# Mutating a nanobody against an Sm-fold protein: F98, M100, L52 and their neighbors

The most distinctive residue of this site is a phenylalanine on a target helix, a large nonpolar side chain that a binder can cover but cannot pair with by charge. The target is small nuclear ribonucleoprotein E from Albugo laibachii Nc14, whose family helps form the protein ring at the core of the splicing machinery. The binder is a nanobody, numbered here sequentially along its chain, as is the target.

Target sequence: MSTRVQKPMTQPINLMFRFLQNKARVQIWLYEQTQTRIEGRIMGFDEYMNIVLDEAEEVDVKKAKRAPLGRILLKGDTITLMMSIDGSTRA

Starting nanobody: QVQLQESGGGLVQPGGSLRLSCAASGSTISNTAHGWYRQAPGKQRELVAAILPNGRTGYADSVKGRFTISRDNAKNTVYLQMNSLKPEDTAVYYCTAFIMSEAEEYWGQGTQVTVSS

Structure prediction before any mutation:
């Protein structure tokens, strides 16, 4: 029987704070969903990496298609990896 | 509905200190993330400090080492201790609360901090 237990945040809070402060758009890889990524702007998070994203999009990796999701909550136990995708922009 | 009320702003000389308070009502702050934003005239609002439900904190580089966010769960109040104040810190300071279960952010009305001789 597989039981998911929420774990405390594994990334340093200062990284998550910088994402929030910079209004960074992030790409999120989902547990057991390798064909789909979620992108969005972090609105808030807690110590278990439950994250509210605004302006979120579902990204189909193979087809490079995007579907708008609006504002969503992602449970921290569904997140495998998170990365900023705003790194190519110069202010 | 969460209501936030800031207090403790005012006029202070450069190098001085102020302590802002943010009293919350309508919900407890023990399961809530809080932040302090500031907005100077003609500038965009910026996040200067945040505190997670477990007490972890984060700060903007411009205030790190000078400002400290904290909270008192018994008083349902969040604080921003501001030391070594500079004229550049002059702004309206806003307290925020982010409630994960509601996916909602609440804002106070703001309190003015003015740093000048």

That phenylalanine is the target's F17. Near it lie I13 and L20 on the helices, M43, G44, F45 and V52 on the strands, and charged residues such as D46, E47 and R71. In the starting model, the binder's L47 (framework) and A50 (CDR2) packed on F17, L52 (CDR2) reached I13 and F45, and F98 and M100 (both CDR3) covered the strands.

Both the structures and the outcomes below are computed, not measured: a model scored predicted interfaces, and no binding was tested. Each candidate is compared with the reference, meaning the best design up to that point.

## F98→D

The F98→D candidate was far inferior to the reference by the score. F98 sits in CDR3 and had packed on the target's M43, G44 and V52. With D98, the model could not settle on a trustworthy placement. The likely reason is charge: an acidic side chain suits a mostly nonpolar patch poorly. The starting design stayed the reference.

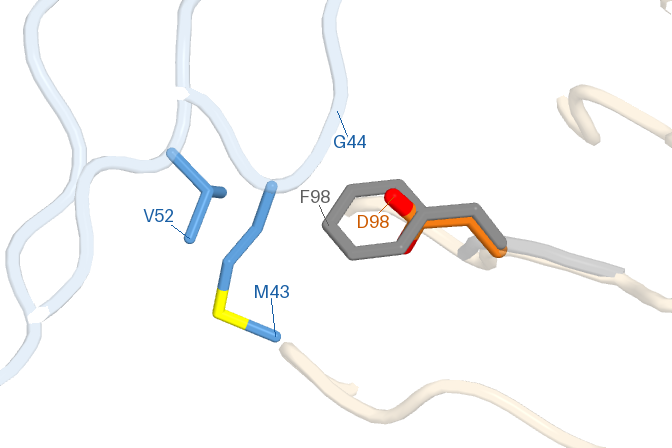
Close-up of F98→D laid onto the earlier design's pose, with the old side chain in gray, the new one in orange and target residues M43, G44 and V52 in blue. The close-ups each come from a single predicted structure, whose polar contacts are dashed; only those that persist from model to model count as bonds in the text.

## L52→R + M100→S

Together, L52→R and M100→S were strongly disfavored by the calculation. In the reference, L52 (CDR2) packed on the target's I13, F45, D46 and E47, while M100 (CDR3) covered F45, D46, N50, I51 and V52. Neither replacement had a reliable modelled position. Both mutations swapped a nonpolar side chain for a polar or charged one, which may be why, but the pair cannot be split into separate effects. The reference was unchanged.

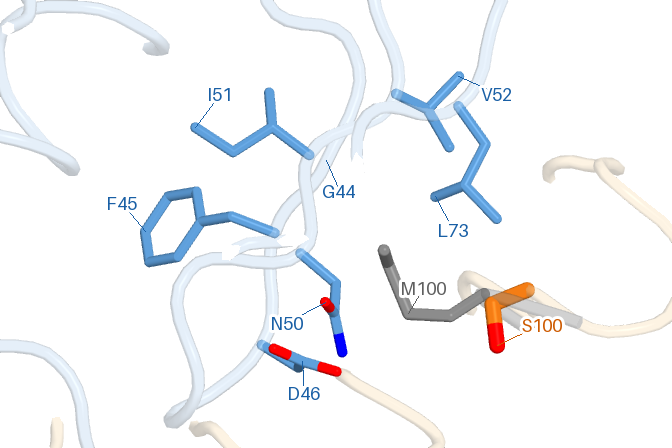
Close-up of M100→S laid onto the earlier design's pose, with target residues including F45, D46, N50 and V52.

## Y59→S

Y59→S scored about level with the reference. Y59, at the end of CDR2, had only grazed the target's F17, and S59 did the same. With so little contact at stake, losing the aromatic ring probably cost little. The mutation was not carried forward.

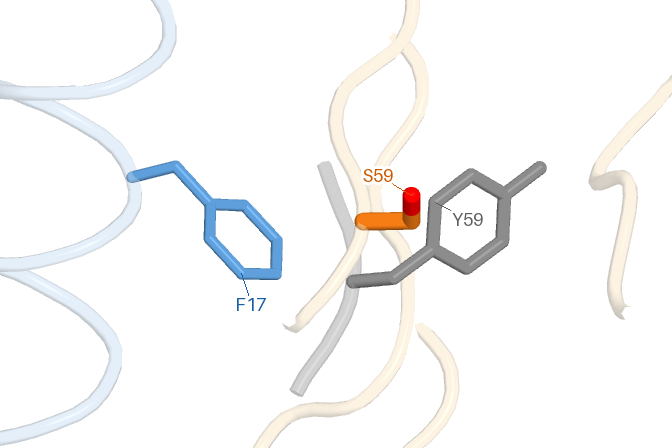
Close-up of Y59→S beside target residue F17.

## R56→H + F98→H

This double candidate was predicted to destabilize the complex severely. R56 (CDR2) had packed on the target's I13, and F98 on M43, G44 and V52; neither histidine was placed with confidence. Histidine is more polar than phenylalanine, so H98 may have suited the nonpolar strand patch poorly, though R56→H could have contributed. The starting design remained the reference.

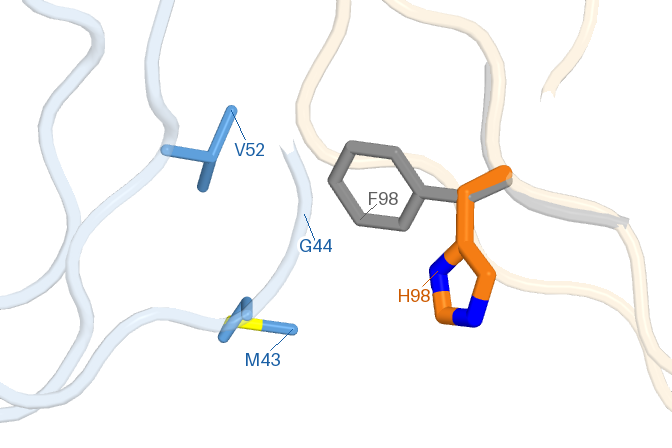
Close-up of F98→H laid onto the earlier design's pose, with target residues M43, G44 and V52.

## G58→Y

G58→Y was superior to the reference by the score. G58, in CDR2, had no side chain to offer and only brushed the target's I13 and F17. Y58 packed on N14 and F17. Elsewhere, the binder's L52 gained packing on F17, while L47 lost its contact with L20. The simplest inference is that an aromatic side chain filled space beside F17 that glycine had left open. This design became the reference.

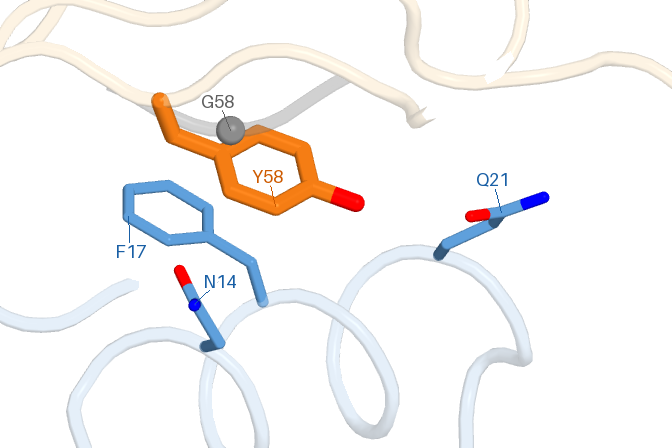
Close-up of G58→Y with target residues N14, F17 and Q21.

## P53→M + F98→L

The pair P53→M and F98→L scored far below the reference. P53 (CDR2) had made only slight contact with the target's E47, whereas F98 had packed on M43, G44 and V52. The model gave no dependable position for M53 or L98. Leucine is nonpolar but has no aromatic ring, so greasiness alone may not satisfy this patch; the accompanying mutation keeps that uncertain. The Y58 design stayed the reference.

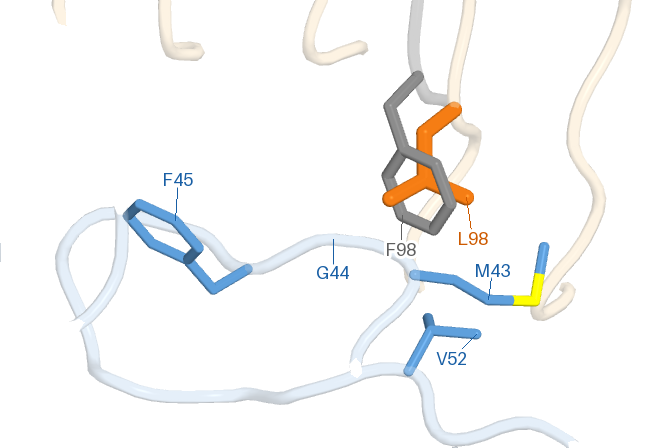
Close-up of F98→L with target residues M43, G44, F45 and V52.

## L52→T + M100→G

L52→T and M100→G were together computed to be highly unfavorable. L52 had packed on the target's I13, F17, F45 and E47, and M100 on F45, D46, N50 and V52. No convincing placement emerged for the variant. Both new residues are smaller, so lost nonpolar bulk is a reasonable suspect, but the calculation does not say which position mattered more. Neither mutation was kept.

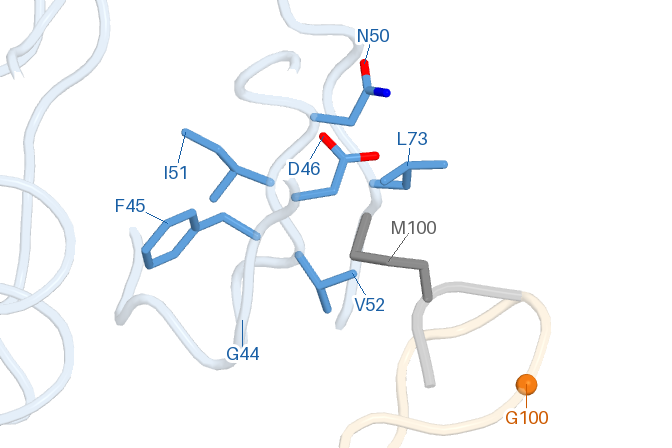
Close-up of M100→G laid onto the earlier design's pose, with target residues including F45, D46, N50 and V52.

## F98→W

Changing F98 to tryptophan alone was also strongly disfavored. The original ring packed on the target's M43, G44 and V52; the model had no firm position for W98. Tryptophan is aromatic and nonpolar, but larger than phenylalanine, so the space here may not accommodate the extra bulk. The reference kept F98.

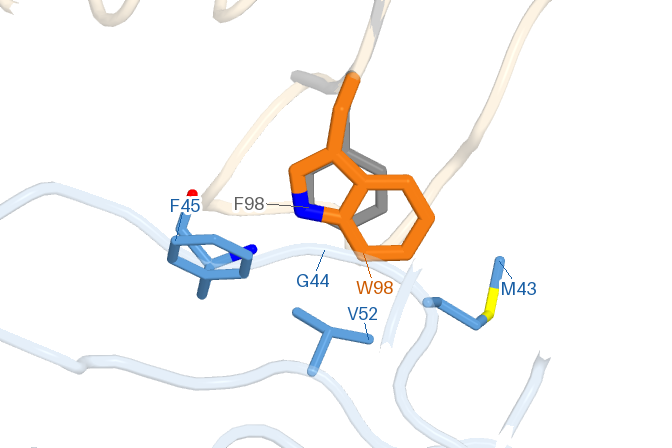
Close-up of F98→W laid onto the earlier design's pose, with target residues M43, G44, F45 and V52.

## A33→M + A103→R

A33→M plus A103→R was predicted to stabilize the complex relative to the reference. A33 (CDR1) had only skimmed the target's F45, while M33 packed on F17, L20 and F45. In CDR3, A103 had packed on V52; R103 kept that contact, added packing on R71, and retained the hydrogen bond from its backbone to R71. Methionine's longer nonpolar side chain plausibly suited its greasy neighbors, but the two mutations were not tested apart. Both were carried into the new reference.

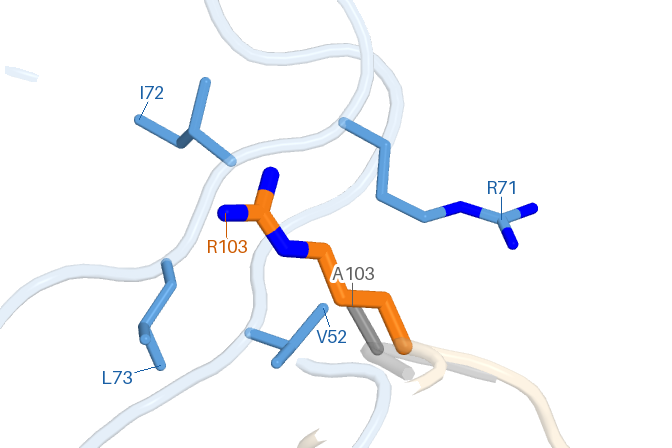
Close-up of A103→R with target residues V52, R71, I72 and L73.

## Y58→K + F98→M

By the score, Y58→K with F98→M was far inferior. Y58 had packed on the target's F17, and F98 on M43, G44 and V52. Neither K58 nor M98 received a believable placement. Both mutations removed an aromatic ring, a plausible common cost, although their shares cannot be separated. The reference stayed as it was.

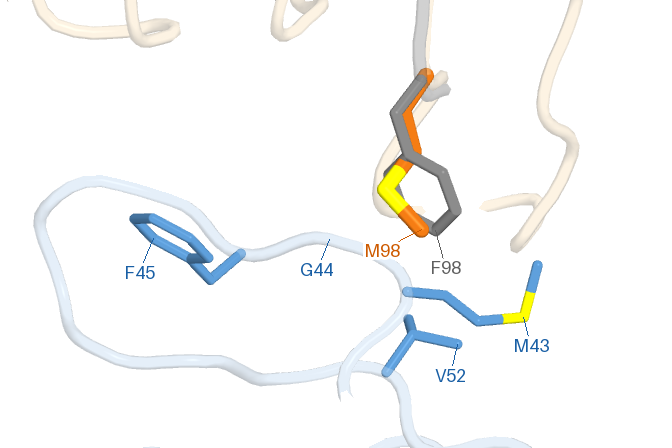
Close-up of F98→M laid onto the earlier design's pose, with target residues M43, G44, F45 and V52.

## L52→W + R56→Y

The combination of L52→W and R56→Y fell far below the reference. L52 had packed on the target's I13, F17, F45 and E47, and R56 on I13. The model was not confident where either new side chain would sit. Both brought in bulky aromatic rings, and crowding is one possible explanation, with no way to assign it to one position. The reference again held.

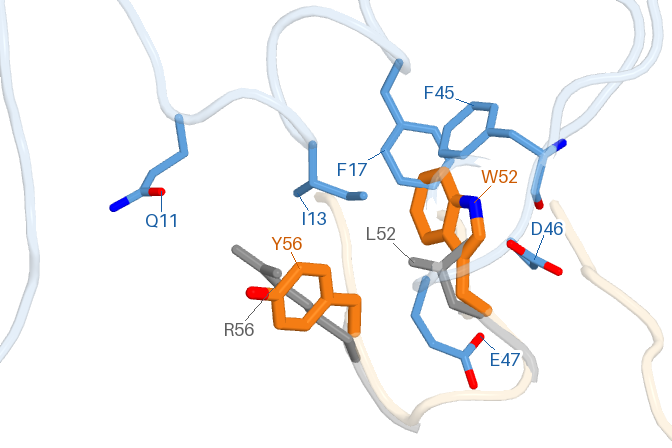
Close-up of L52→W and R56→Y laid onto the earlier design's pose, with target residues including I13, F17, F45 and E47.

## M100→R

M100→R was computed to be unfavorable, plainly though not drastically. M100 had packed on the target's F45, N50 and V52. R100 was modelled instead against D46, N50 and L73, with a salt bridge to D46. The new charge pair is sensible chemistry, but it may not have repaid the loss of a nonpolar side chain. M100 stayed in the reference.

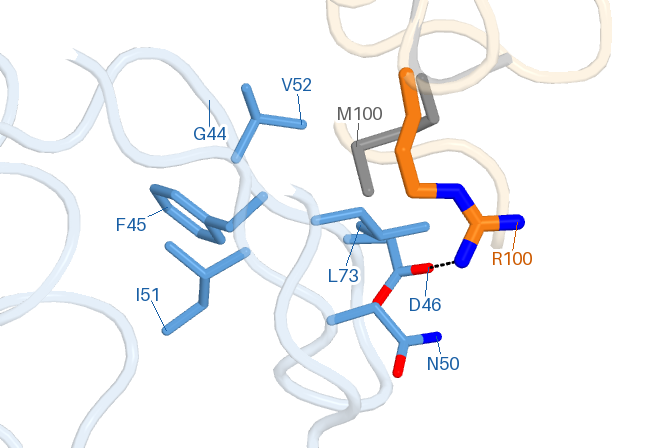
Close-up of M100→R with target residues including F45, D46, N50, V52 and L73.

## M100→A

The M100→A candidate was predicted to destabilize the complex by a wide margin. Where M100 had packed on the target's F45, N50 and V52, A100 made only faint contact with V52. Alanine is nonpolar but short, so lost reach is the likely problem. The reference did not change.

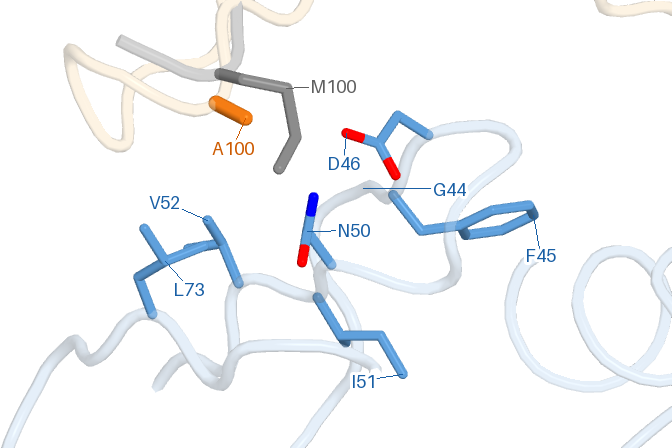
Close-up of M100→A with target residues including F45, N50 and V52.

## N31→I + P53→S

N31→I with P53→S was favored by the calculation. The mutated residues themselves explain little: N31 (CDR1) had lightly touched the target's D46 and I31 had no lasting contact, while P53 had grazed D46 and E47 and S53 touched only E47. Elsewhere, the binder's T32 gained packing on D46, L47 regained L20, and R45's backbone formed a hydrogen bond to K23; M100 lost V52. Those shifts may account for the gain, but neither mutation can be credited alone. Both entered the reference.

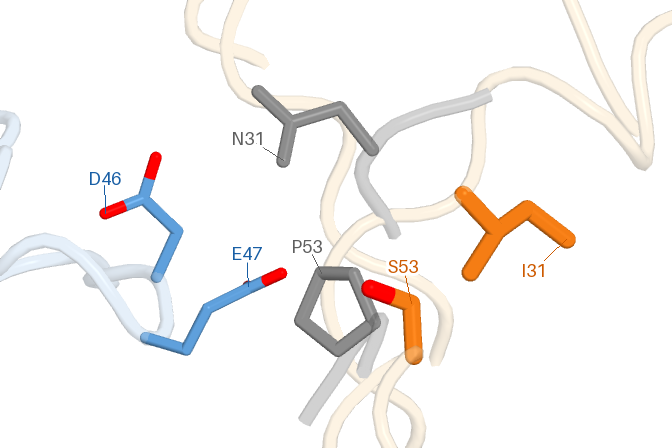
Close-up of N31→I and P53→S with target residues D46 and E47.

## Y59→M + F98→R

Y59→M and F98→R together scored far below the reference. Y59's backbone had made a hydrogen bond to the target's R18, and F98 had packed on M43, G44 and V52. The variant's pose was too uncertain to trust. Placing a positive charge against F98's mostly nonpolar patch is a likely liability, though Y59→M was not isolated. The reference was retained.

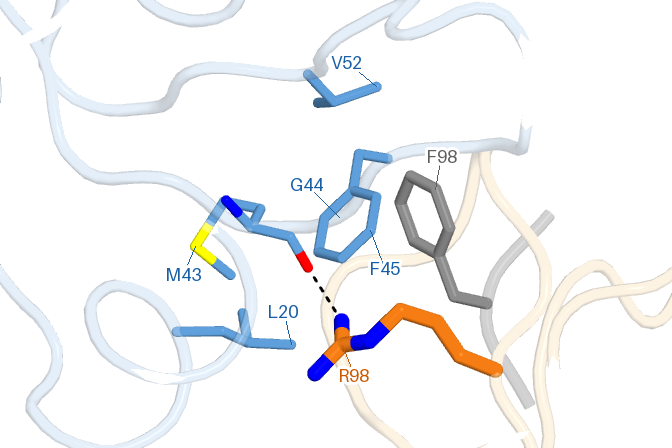
Close-up of F98→R with target residues L20, M43, G44, F45 and V52.

## T32→N + M100→L

T32→N with M100→L was superior to the reference by the score. N32 packed on the target's D46, as T32 had. M100 had covered F45, D46, N50, I51 and L73, whereas L100 packed only on N50 and L73. The binder's F98 gained F45, and L47 lost its backbone hydrogen bond to Q21. Leucine did keep a nonpolar side chain at position 100, but these mixed contacts do not clearly explain the improvement. Both mutations were carried forward.

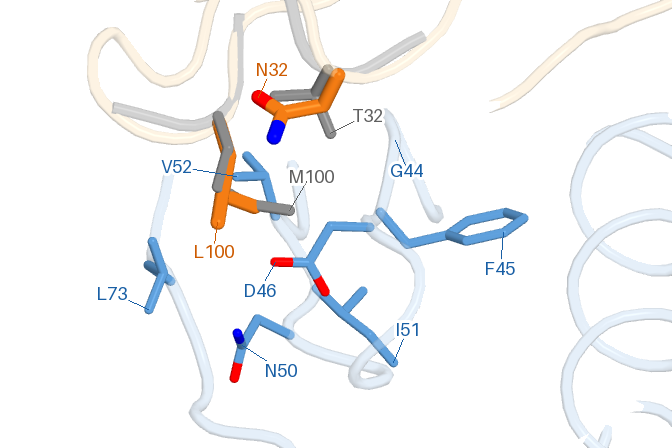
Close-up of T32→N and M100→L with target residues including F45, D46, N50 and L73.

## The resulting design

Final nanobody: QVQLQESGGGLVQPGGSLRLSCAASGSTISINMHGWYRQAPGKQRELVAAILSNGRTYYADSVKGRFTISRDNAKNTVYLQMNSLKPEDTAVYYCTAFILSEREEYWGQGTQVTVSS

This was the best design overall, predicted to be far superior to the starting one. It combines I31, N32, M33, S53, Y58, L100 and R103.

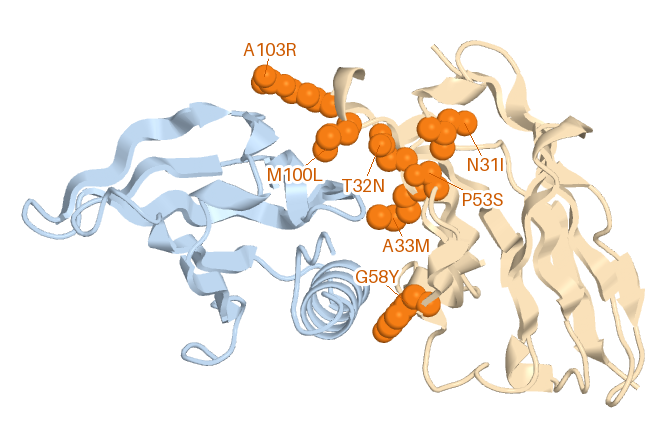
The whole final complex, with the target in pale blue, the binder in pale orange and the side chains that differ from the start as orange spheres.

## What this target wants from a binder

The predictions favor phenylalanine at binder position 98, against the target's M43, G44, F45 and V52. Aspartate and tryptophan each failed there alone; histidine, leucine, methionine and arginine failed in company. Charge, extra bulk and loss of the ring all look risky.

Position 100 favors a nonpolar side chain with some length. Alanine and arginine lost ground alone, the first heavily, while leucine succeeded alongside T32→N. A salt bridge to D46 was not enough to rescue arginine.

Around the target's F17, tyrosine at 58 has the clearest support because G58→Y was tested alone. In the final model it also hydrogen-bonds to R18 and Q21. Methionine at 33 fits the same nonpolar region, but its benefit was never separated from that of R103, which packs on V52 and R71. Leucine at 52 is best left in place: arginine, threonine and tryptophan all appeared in failed pairs, so the warning is real but not isolated.

At the edges, the evidence is thinner. Asparagine at 32 sits against D46, and serine at 53 touches E47, but both arrived with partners. Position 59 tolerated serine. The unmutated D61 and E104 form modelled salt bridges with R18 and R71, a reason to keep those acids. Overall, the predictions favor well-sized nonpolar side chains over the center and polar or charged ones at the rim.